# Changing a minibinder against a Devosia PRC-barrel protein

The target is a PRC-barrel domain-containing protein from Devosia.

Target sequence: MRKILVVAFVFCFWNGVVSAQEYDAPAIILTDANASIAVLGLTVEQTVGKEVFDADGVVLGTVMRVIGDDQDTPTGLVLSTGRGTTIVELADTELINNRIVLSTPAD

Starting binder sequence: PRSRSYIFDLDDPEPRRFFDDAVARARRDGLSDAELERRADAFLDRLFAEEAGDPLVGSPAFRADHVEMLLRVVRKRLAQ

Computed backbone of the complex, before any changes:
Amino acid sequence: MRKILVVAFVFCFWNGVVSAQEYDAPAIILTDANASIAVLGLTVEQTVGKEVFDADGVVLGTVMRVIGDDQDTPTGLVLSTGRGTTIVELADTELINNRIVLSTPAD
Amino acid sequence: PRSRSYIFDLDDPEPRRFFDDAVARARRDGLSDAELERRADAFLDRLFAEEAGDPLVGSPAFRADHVEMLLRVVRKRLAQ
């Protein structure tokens, strides 16, 4: 059985404020290349391989997978970082100038 | 404590078999919600057998979240 277990660490020596969220809900990997990610206006195929930036313009990582609550409901991006993997919620992202950017959600 | 999630790859043999078998049985003979929950719970028992002693993985809330997700995926396939 292959499981993807994601653990997010925050260490003082990294100093960056990363807005990537810990992701504790169960999810499935979306594999339909043509499935649409409404928040970004992209398909799954177009999203995998893109870089994700924080609000300060610093690269957080590269999208490896799109995940969701079911086959048609994307909810997050699995990022490859220099230290491992992390998950970012799609609700916290937007497409700005062809870049995926983490933003502060409005309440 | 750090959050953990289990991400299902439906192309992995064991998850694929669970979903395909549940959908096929439901289409052929029907499958009650109670029977679907029992199948999901049994699958998760096998999947997490090596993590059975972990307080998070063993918690009722963690189990309920994973059962709910599995049922949601099955039901969506049946609605198509």

Every structure and binding effect described here is computed, not measured.

1. What does Y6W do to the binder? Y6 sits in a loop and shares a backbone hydrogen bond with target A27. Predicted binding is about the same, so the starting design remains the current lead. W6 keeps that bond and touches target K3 and L5, while its neighbors add backbone bonds to target I4, V6 and A8. These extra contacts bring no evident benefit.

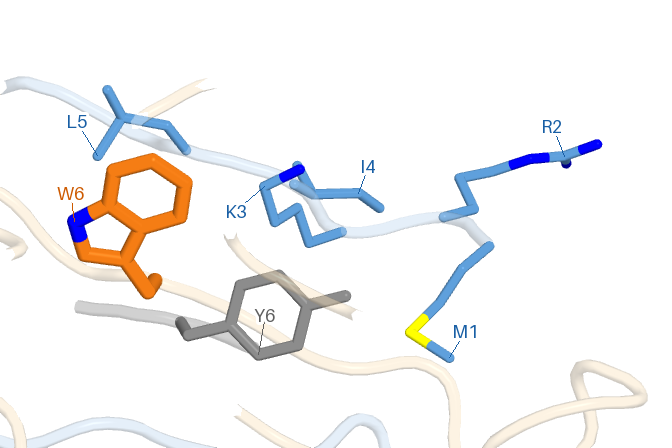
Y6W beside target M1, R2, K3, I4 and L5, with the old side chain gray, the new one orange and target residues blue. Each close-up shows one of several predicted models, with close polar atoms joined by dashes; the description keeps to bonds found in a majority of the models.

2. How do D9I and H66L fare together? Loop residue D9 rests against target I29, and H66, in helix 3, against target P26. Predicted affinity is far lower, and the mutant cannot be placed reliably on the target. Both changes replace polar groups with hydrocarbon, so a nonpolar neighbor may not call for a nonpolar partner, though either change could be responsible.

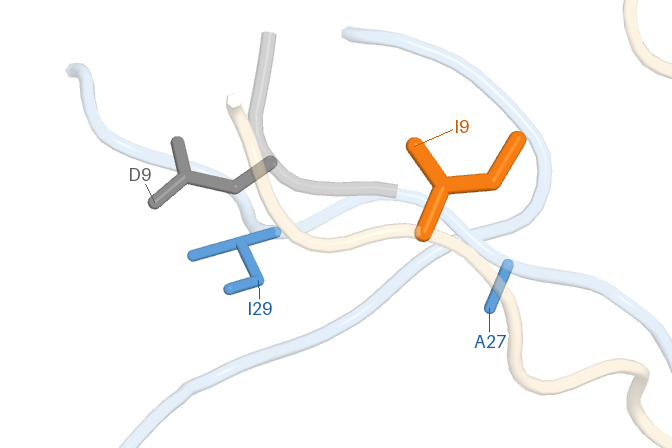
D9I near target A27 and I29, with the mutant laid onto the earlier design's pose.

3. What about S3N with F18W? S3, in the opening loop, touches target E22, while F18, in helix 1, has no lasting target contact. Predicted binding is much stronger, and this mutant becomes the current lead. N3 touches target E22 and Y23 and hydrogen-bonds to target D24, and binder V73 and K76 gain contacts with target Q71. Asparagine's longer reach may help, but W18, still without a lasting contact, could contribute through the binder's fold.

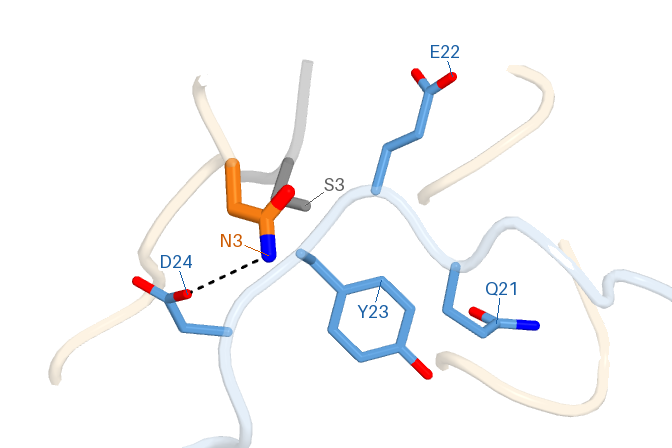
S3N with target Q21, E22, Y23 and D24, with the old binder laid onto the new pose.

4. What happens with L10F? This loop leucine lies against target I28. Predicted affinity falls a long way below that of the current lead. F10 still meets target I28, but the binder shifts, and its N3 and S5 lose their hydrogen bonds to target D24. The bulkier ring may fit only by displacing the loop.

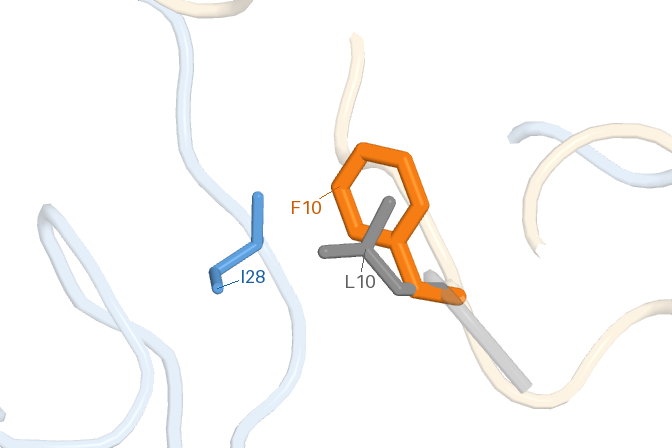
L10F beside target I28, with the old binder laid onto the new pose.

5. How does the binder respond to R4E plus K76R? Loop residue R4 makes backbone hydrogen bonds with target E22 and D24. K76, in helix 3, touches target Q71 and forms salt bridges with target D70 and D72. Predicted binding is far weaker, with no dependable bound arrangement. R76 retains a positive charge, whereas E4 brings a negative one near two target acids. Repulsion is plausible, but neither change is tested alone.

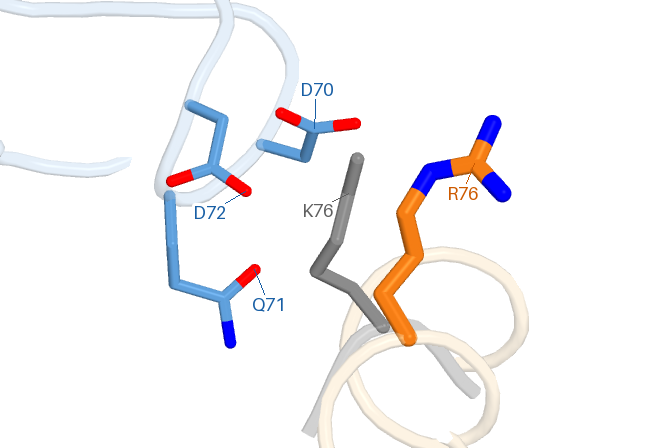
K76R near target D70, Q71 and D72, with the mutant overlaid on the earlier design's pose.

6. What comes of pairing S5V with A61E? S5, in the loop, hydrogen-bonds to target D24, and the backbone of A61, in helix 3, bonds to target Y23. The pair has much lower predicted affinity. V5 touches target D24 and I87 but has no hydroxyl to offer, and E61 makes no lasting contact. The binder shifts, and its N3 also loses target Y23 and D24, suggesting that this polar patch matters.

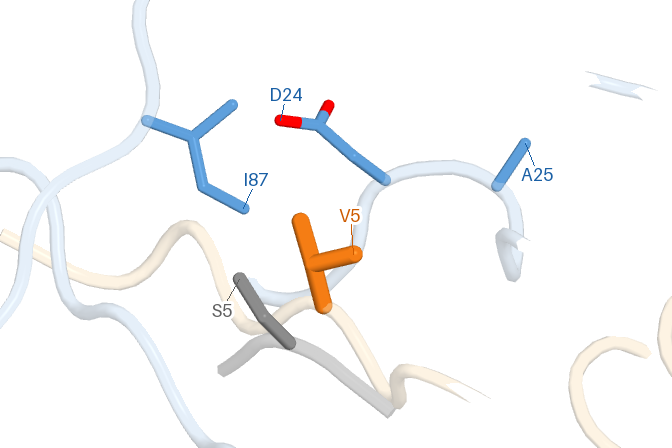
S5V with target D24, A25 and I87, with the old binder overlaid on the new pose.

7. What does D9L do on its own? The binder's aspartate lies against target I29. Predicted binding weakens sharply, and no trustworthy placement emerges. Leucine would seem a natural partner for isoleucine, so the aspartate's charge or shape probably serves a role that this contact does not reveal.

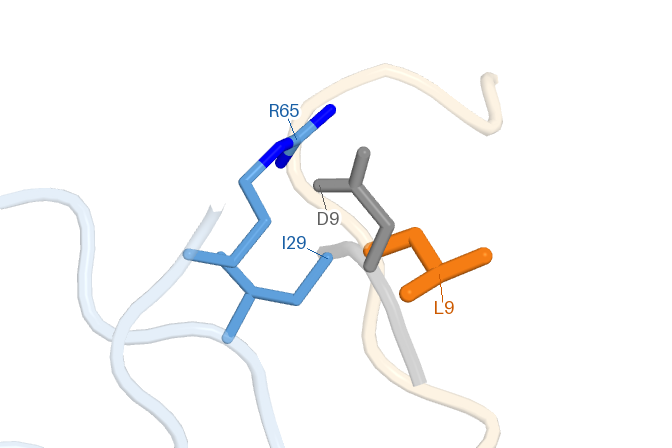
D9L near target I29 and R65, with the mutant laid onto the earlier design's pose.

8. And D9N? This keeps roughly the shape of the aspartate beside target I29 while removing its charge. Predicted affinity is again far lower. N9 still touches target I29, but the binder moves and its N3 and S5 lose their bonds to target D24. Taken with the isoleucine and leucine mutants, this suggests that the negative charge itself matters.

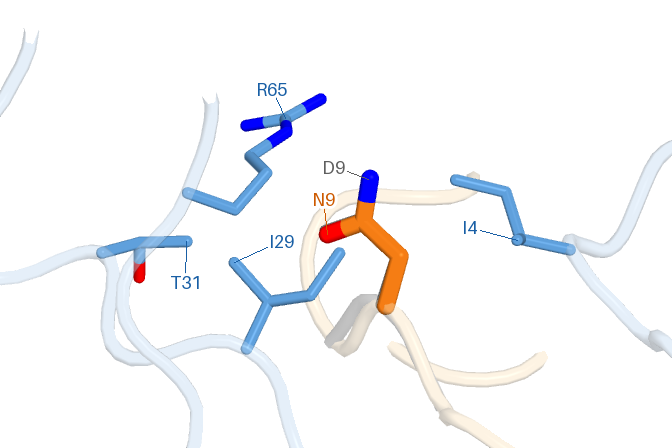
D9N with target I4, I29, T31 and R65, with the old binder laid onto the new pose.

9. Where do R4K and V73I take the design? R4 bonds through its backbone to target E22 and D24. V73, in helix 3, touches target I28, D70 and Q71, and its backbone bonds to the last of these. Predicted binding is much weaker, and the binder's position becomes uncertain. Both changes are chemically conservative, and there are no reliable contacts to explain the loss.

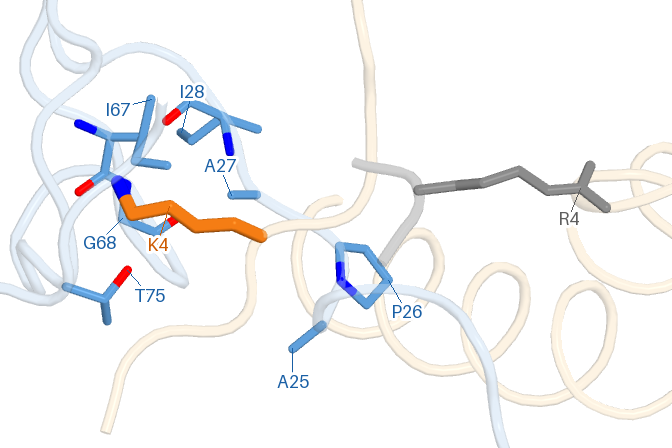
R4K with target A25, P26, A27, I28, I67, G68 and T75, with the mutant overlaid on the earlier design's pose.

10. What is the effect of P15F? This proline in helix 1 has no persistent target contact. Predicted affinity is higher, and P15F joins S3N and F18W in the current lead. F15 only grazes target I28, but the binder resettles. Its Y6 gains a backbone bond to target A27, and its S5 meets target P26 and switches to bonding the backbone of target D24, which binder R4 releases. The benefit may come more from this repositioning than from the ring's own contact.

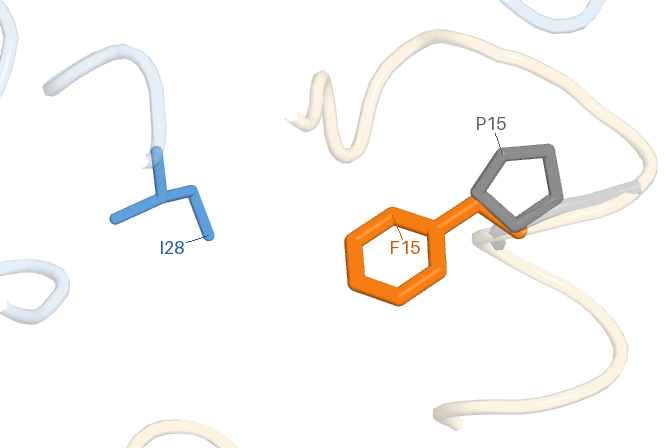
P15F beside target I28, with the old binder overlaid on the new pose.

11. How do Y6M and H66D work out? Y6 pairs its backbone with target A27, and H66 leans on target P26. Predicted binding is far weaker than for the current lead, with no clear docking position. Methionine can make the same backbone bond, so a charge beside the target's nonpolar proline may be the problem. Both H66 replacements so far come with a second change, however, which leaves the cause open.

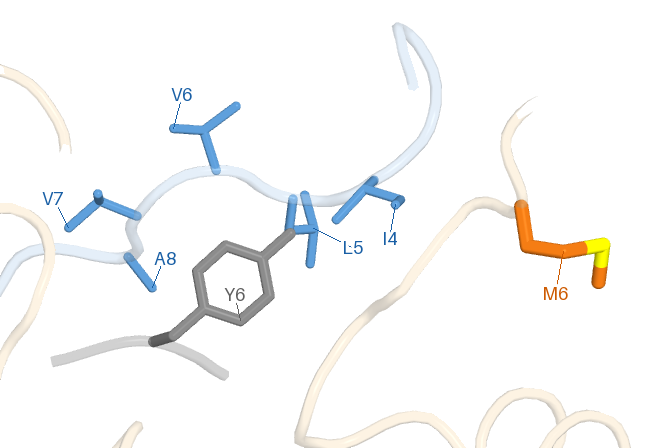
Y6M near target I4, L5, V6, V7 and A8, with the mutant laid onto the earlier design's pose.

12. What follows from S5I? The serine now hydrogen-bonds to the backbone of target D24 and touches target P26. This single change leaves predicted affinity much lower and the bound position unresolved. Like valine earlier, isoleucine removes the hydroxyl and adds a branched group, so the site probably needs a small hydrogen-bonding side chain.

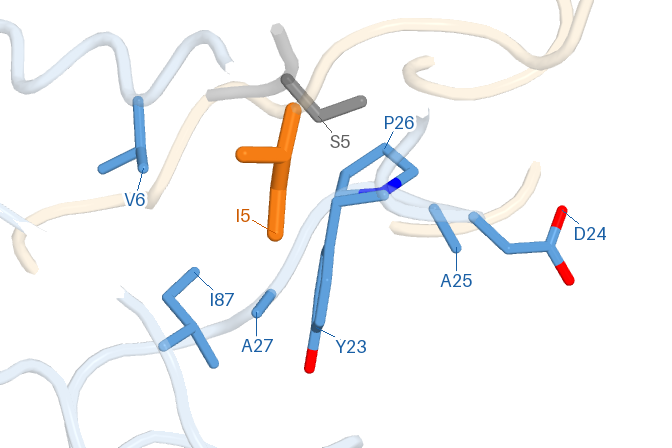
S5I among target V6, Y23, D24, A25, P26, A27 and I87.

13. What does V73I do alone? In the current lead, V73 touches target I28 and Q71, with a backbone bond to the latter. Predicted binding is essentially unchanged, and the change is not kept. I73 retains those contacts and reaches target D70, while a shift gives binder R4 a salt bridge to target D24. This tolerance points toward R4K as the trouble in mutant 9, although that mutant lacks P15F.

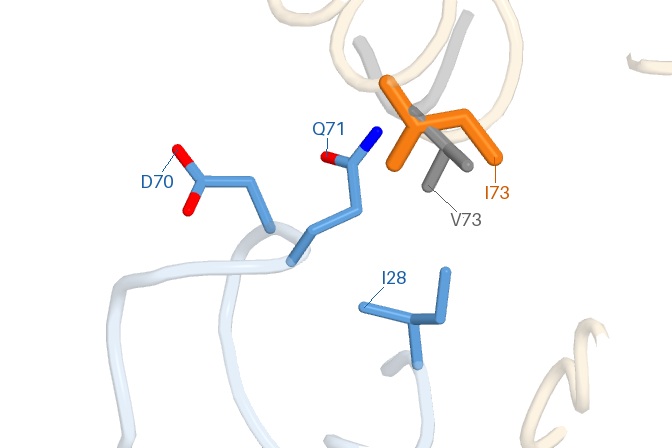
V73I beside target I28, D70 and Q71.

14. What happens when E14V is combined with E51L? Neither E14, in helix 1, nor E51, in a loop, consistently touches the target. Predicted affinity drops steeply, and the mutant finds no convincing placement. Interface contacts do not explain this. Replacing two charges with greasy groups might disturb the binder's own structure.

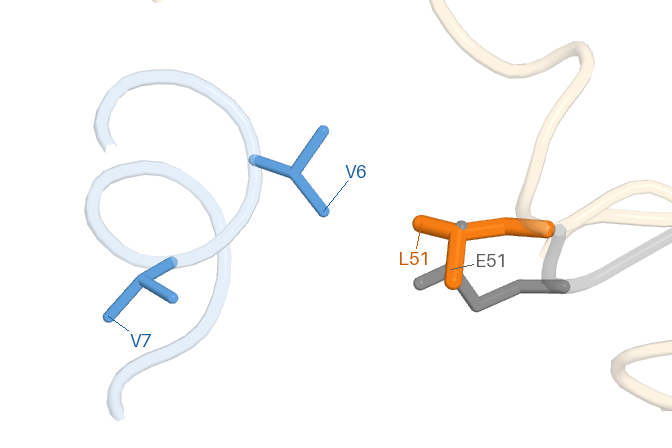
E51L with target V6 and V7.

15. How does I7Y fare alongside Q80N? Loop residue I7 sits against target I29 and I67, and Q80, at the binder's end, hydrogen-bonds to target D72. Predicted binding is weaker. Y7 keeps both contacts, adds target A27, V78 and I87, and bonds to target D24, while the shorter N80 only brushes target D72. Binder F8 loses target I28, and binder K76 loses its salt bridge to target D70. These losses may outweigh the tyrosine's gains, though the two changes cannot be separated.

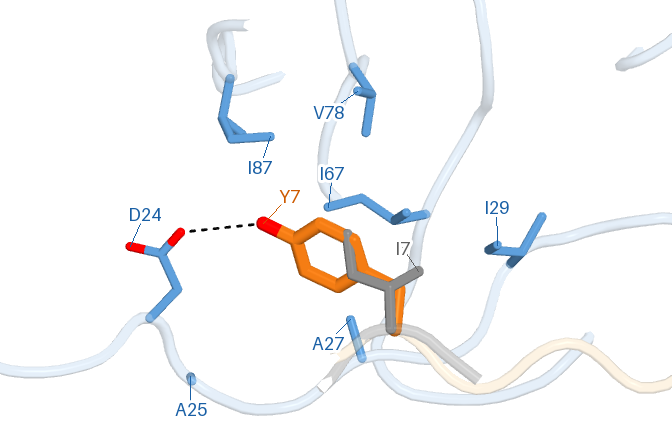
I7Y among target D24, A25, A27, I29, I67, V78 and I87.

16. What does A61S bring? This helix 3 alanine bonds through its backbone to target Y23. Predicted affinity holds about level, so the current lead stays. S61 keeps the bond, and binder R4 gains a salt bridge to target D24. A backbone contact can presumably be made equally well with either small side chain.

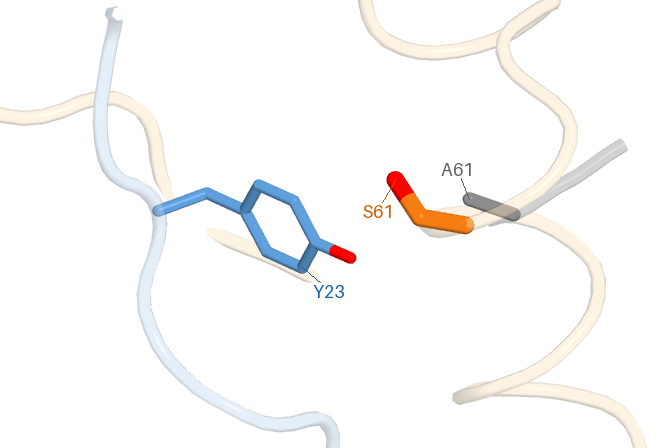
A61S beside target Y23.

The best design overall is mutant 10, which carries S3N, P15F and F18W. Its predicted binding is far stronger than the starting design's, and its interface is modelled with confidence.

Final binder sequence: PRNRSYIFDLDDPEFRRWFDDAVARARRDGLSDAELERRADAFLDRLFAEEAGDPLVGSPAFRADHVEMLLRVVRKRLAQ

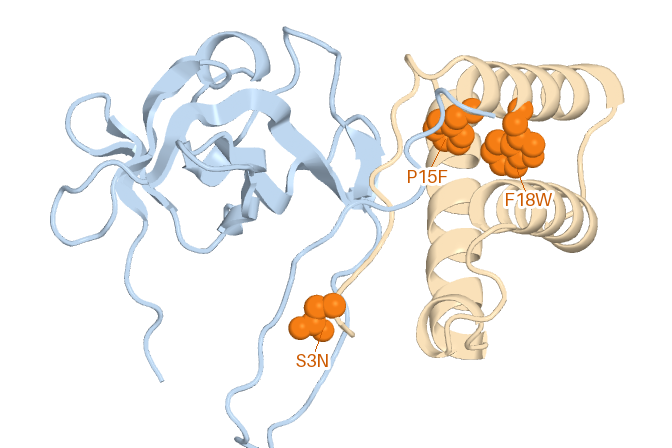
The whole final complex, with the target pale blue, the binder pale orange and side chains that differ from the start as orange spheres.

The predictions favor a binder that holds this target with a loop and a helix. In the loop, Y6 and F8 pair their backbones with the target strand bearing A27 and I29, while binder I7, F8 and L10 cover target I28, I29 and I67 with nonpolar side chains. Binder N3 and S5 supply compact hydrogen-bonding groups for the backbone of target E22 and D24, and position 9 favors aspartate. Nearby, helix 1 benefits from phenylalanine at 15, while W18 is supported only together with N3.

Along helix 3, binder A61, F62 and D65 engage target Y23, with either alanine or serine suitable at 61. Binder H66 and M69 rest on target P26, and M69 and a branched nonpolar residue at 73 cover target I28. Binder R72, K76 and Q80 offer positive charges and hydrogen bond donors to the target's acidic stretch from D69 to D72.

The predictions argue against removing the binder's charge at 9, putting a branched hydrocarbon at 5 or placing phenylalanine at 10. Paired changes also suggest caution at binder R4 and H66, and at E14 and E51, which have no lasting target contact. Overall, they favor preserving the polar contacts at both ends of the interface over simply adding nonpolar bulk.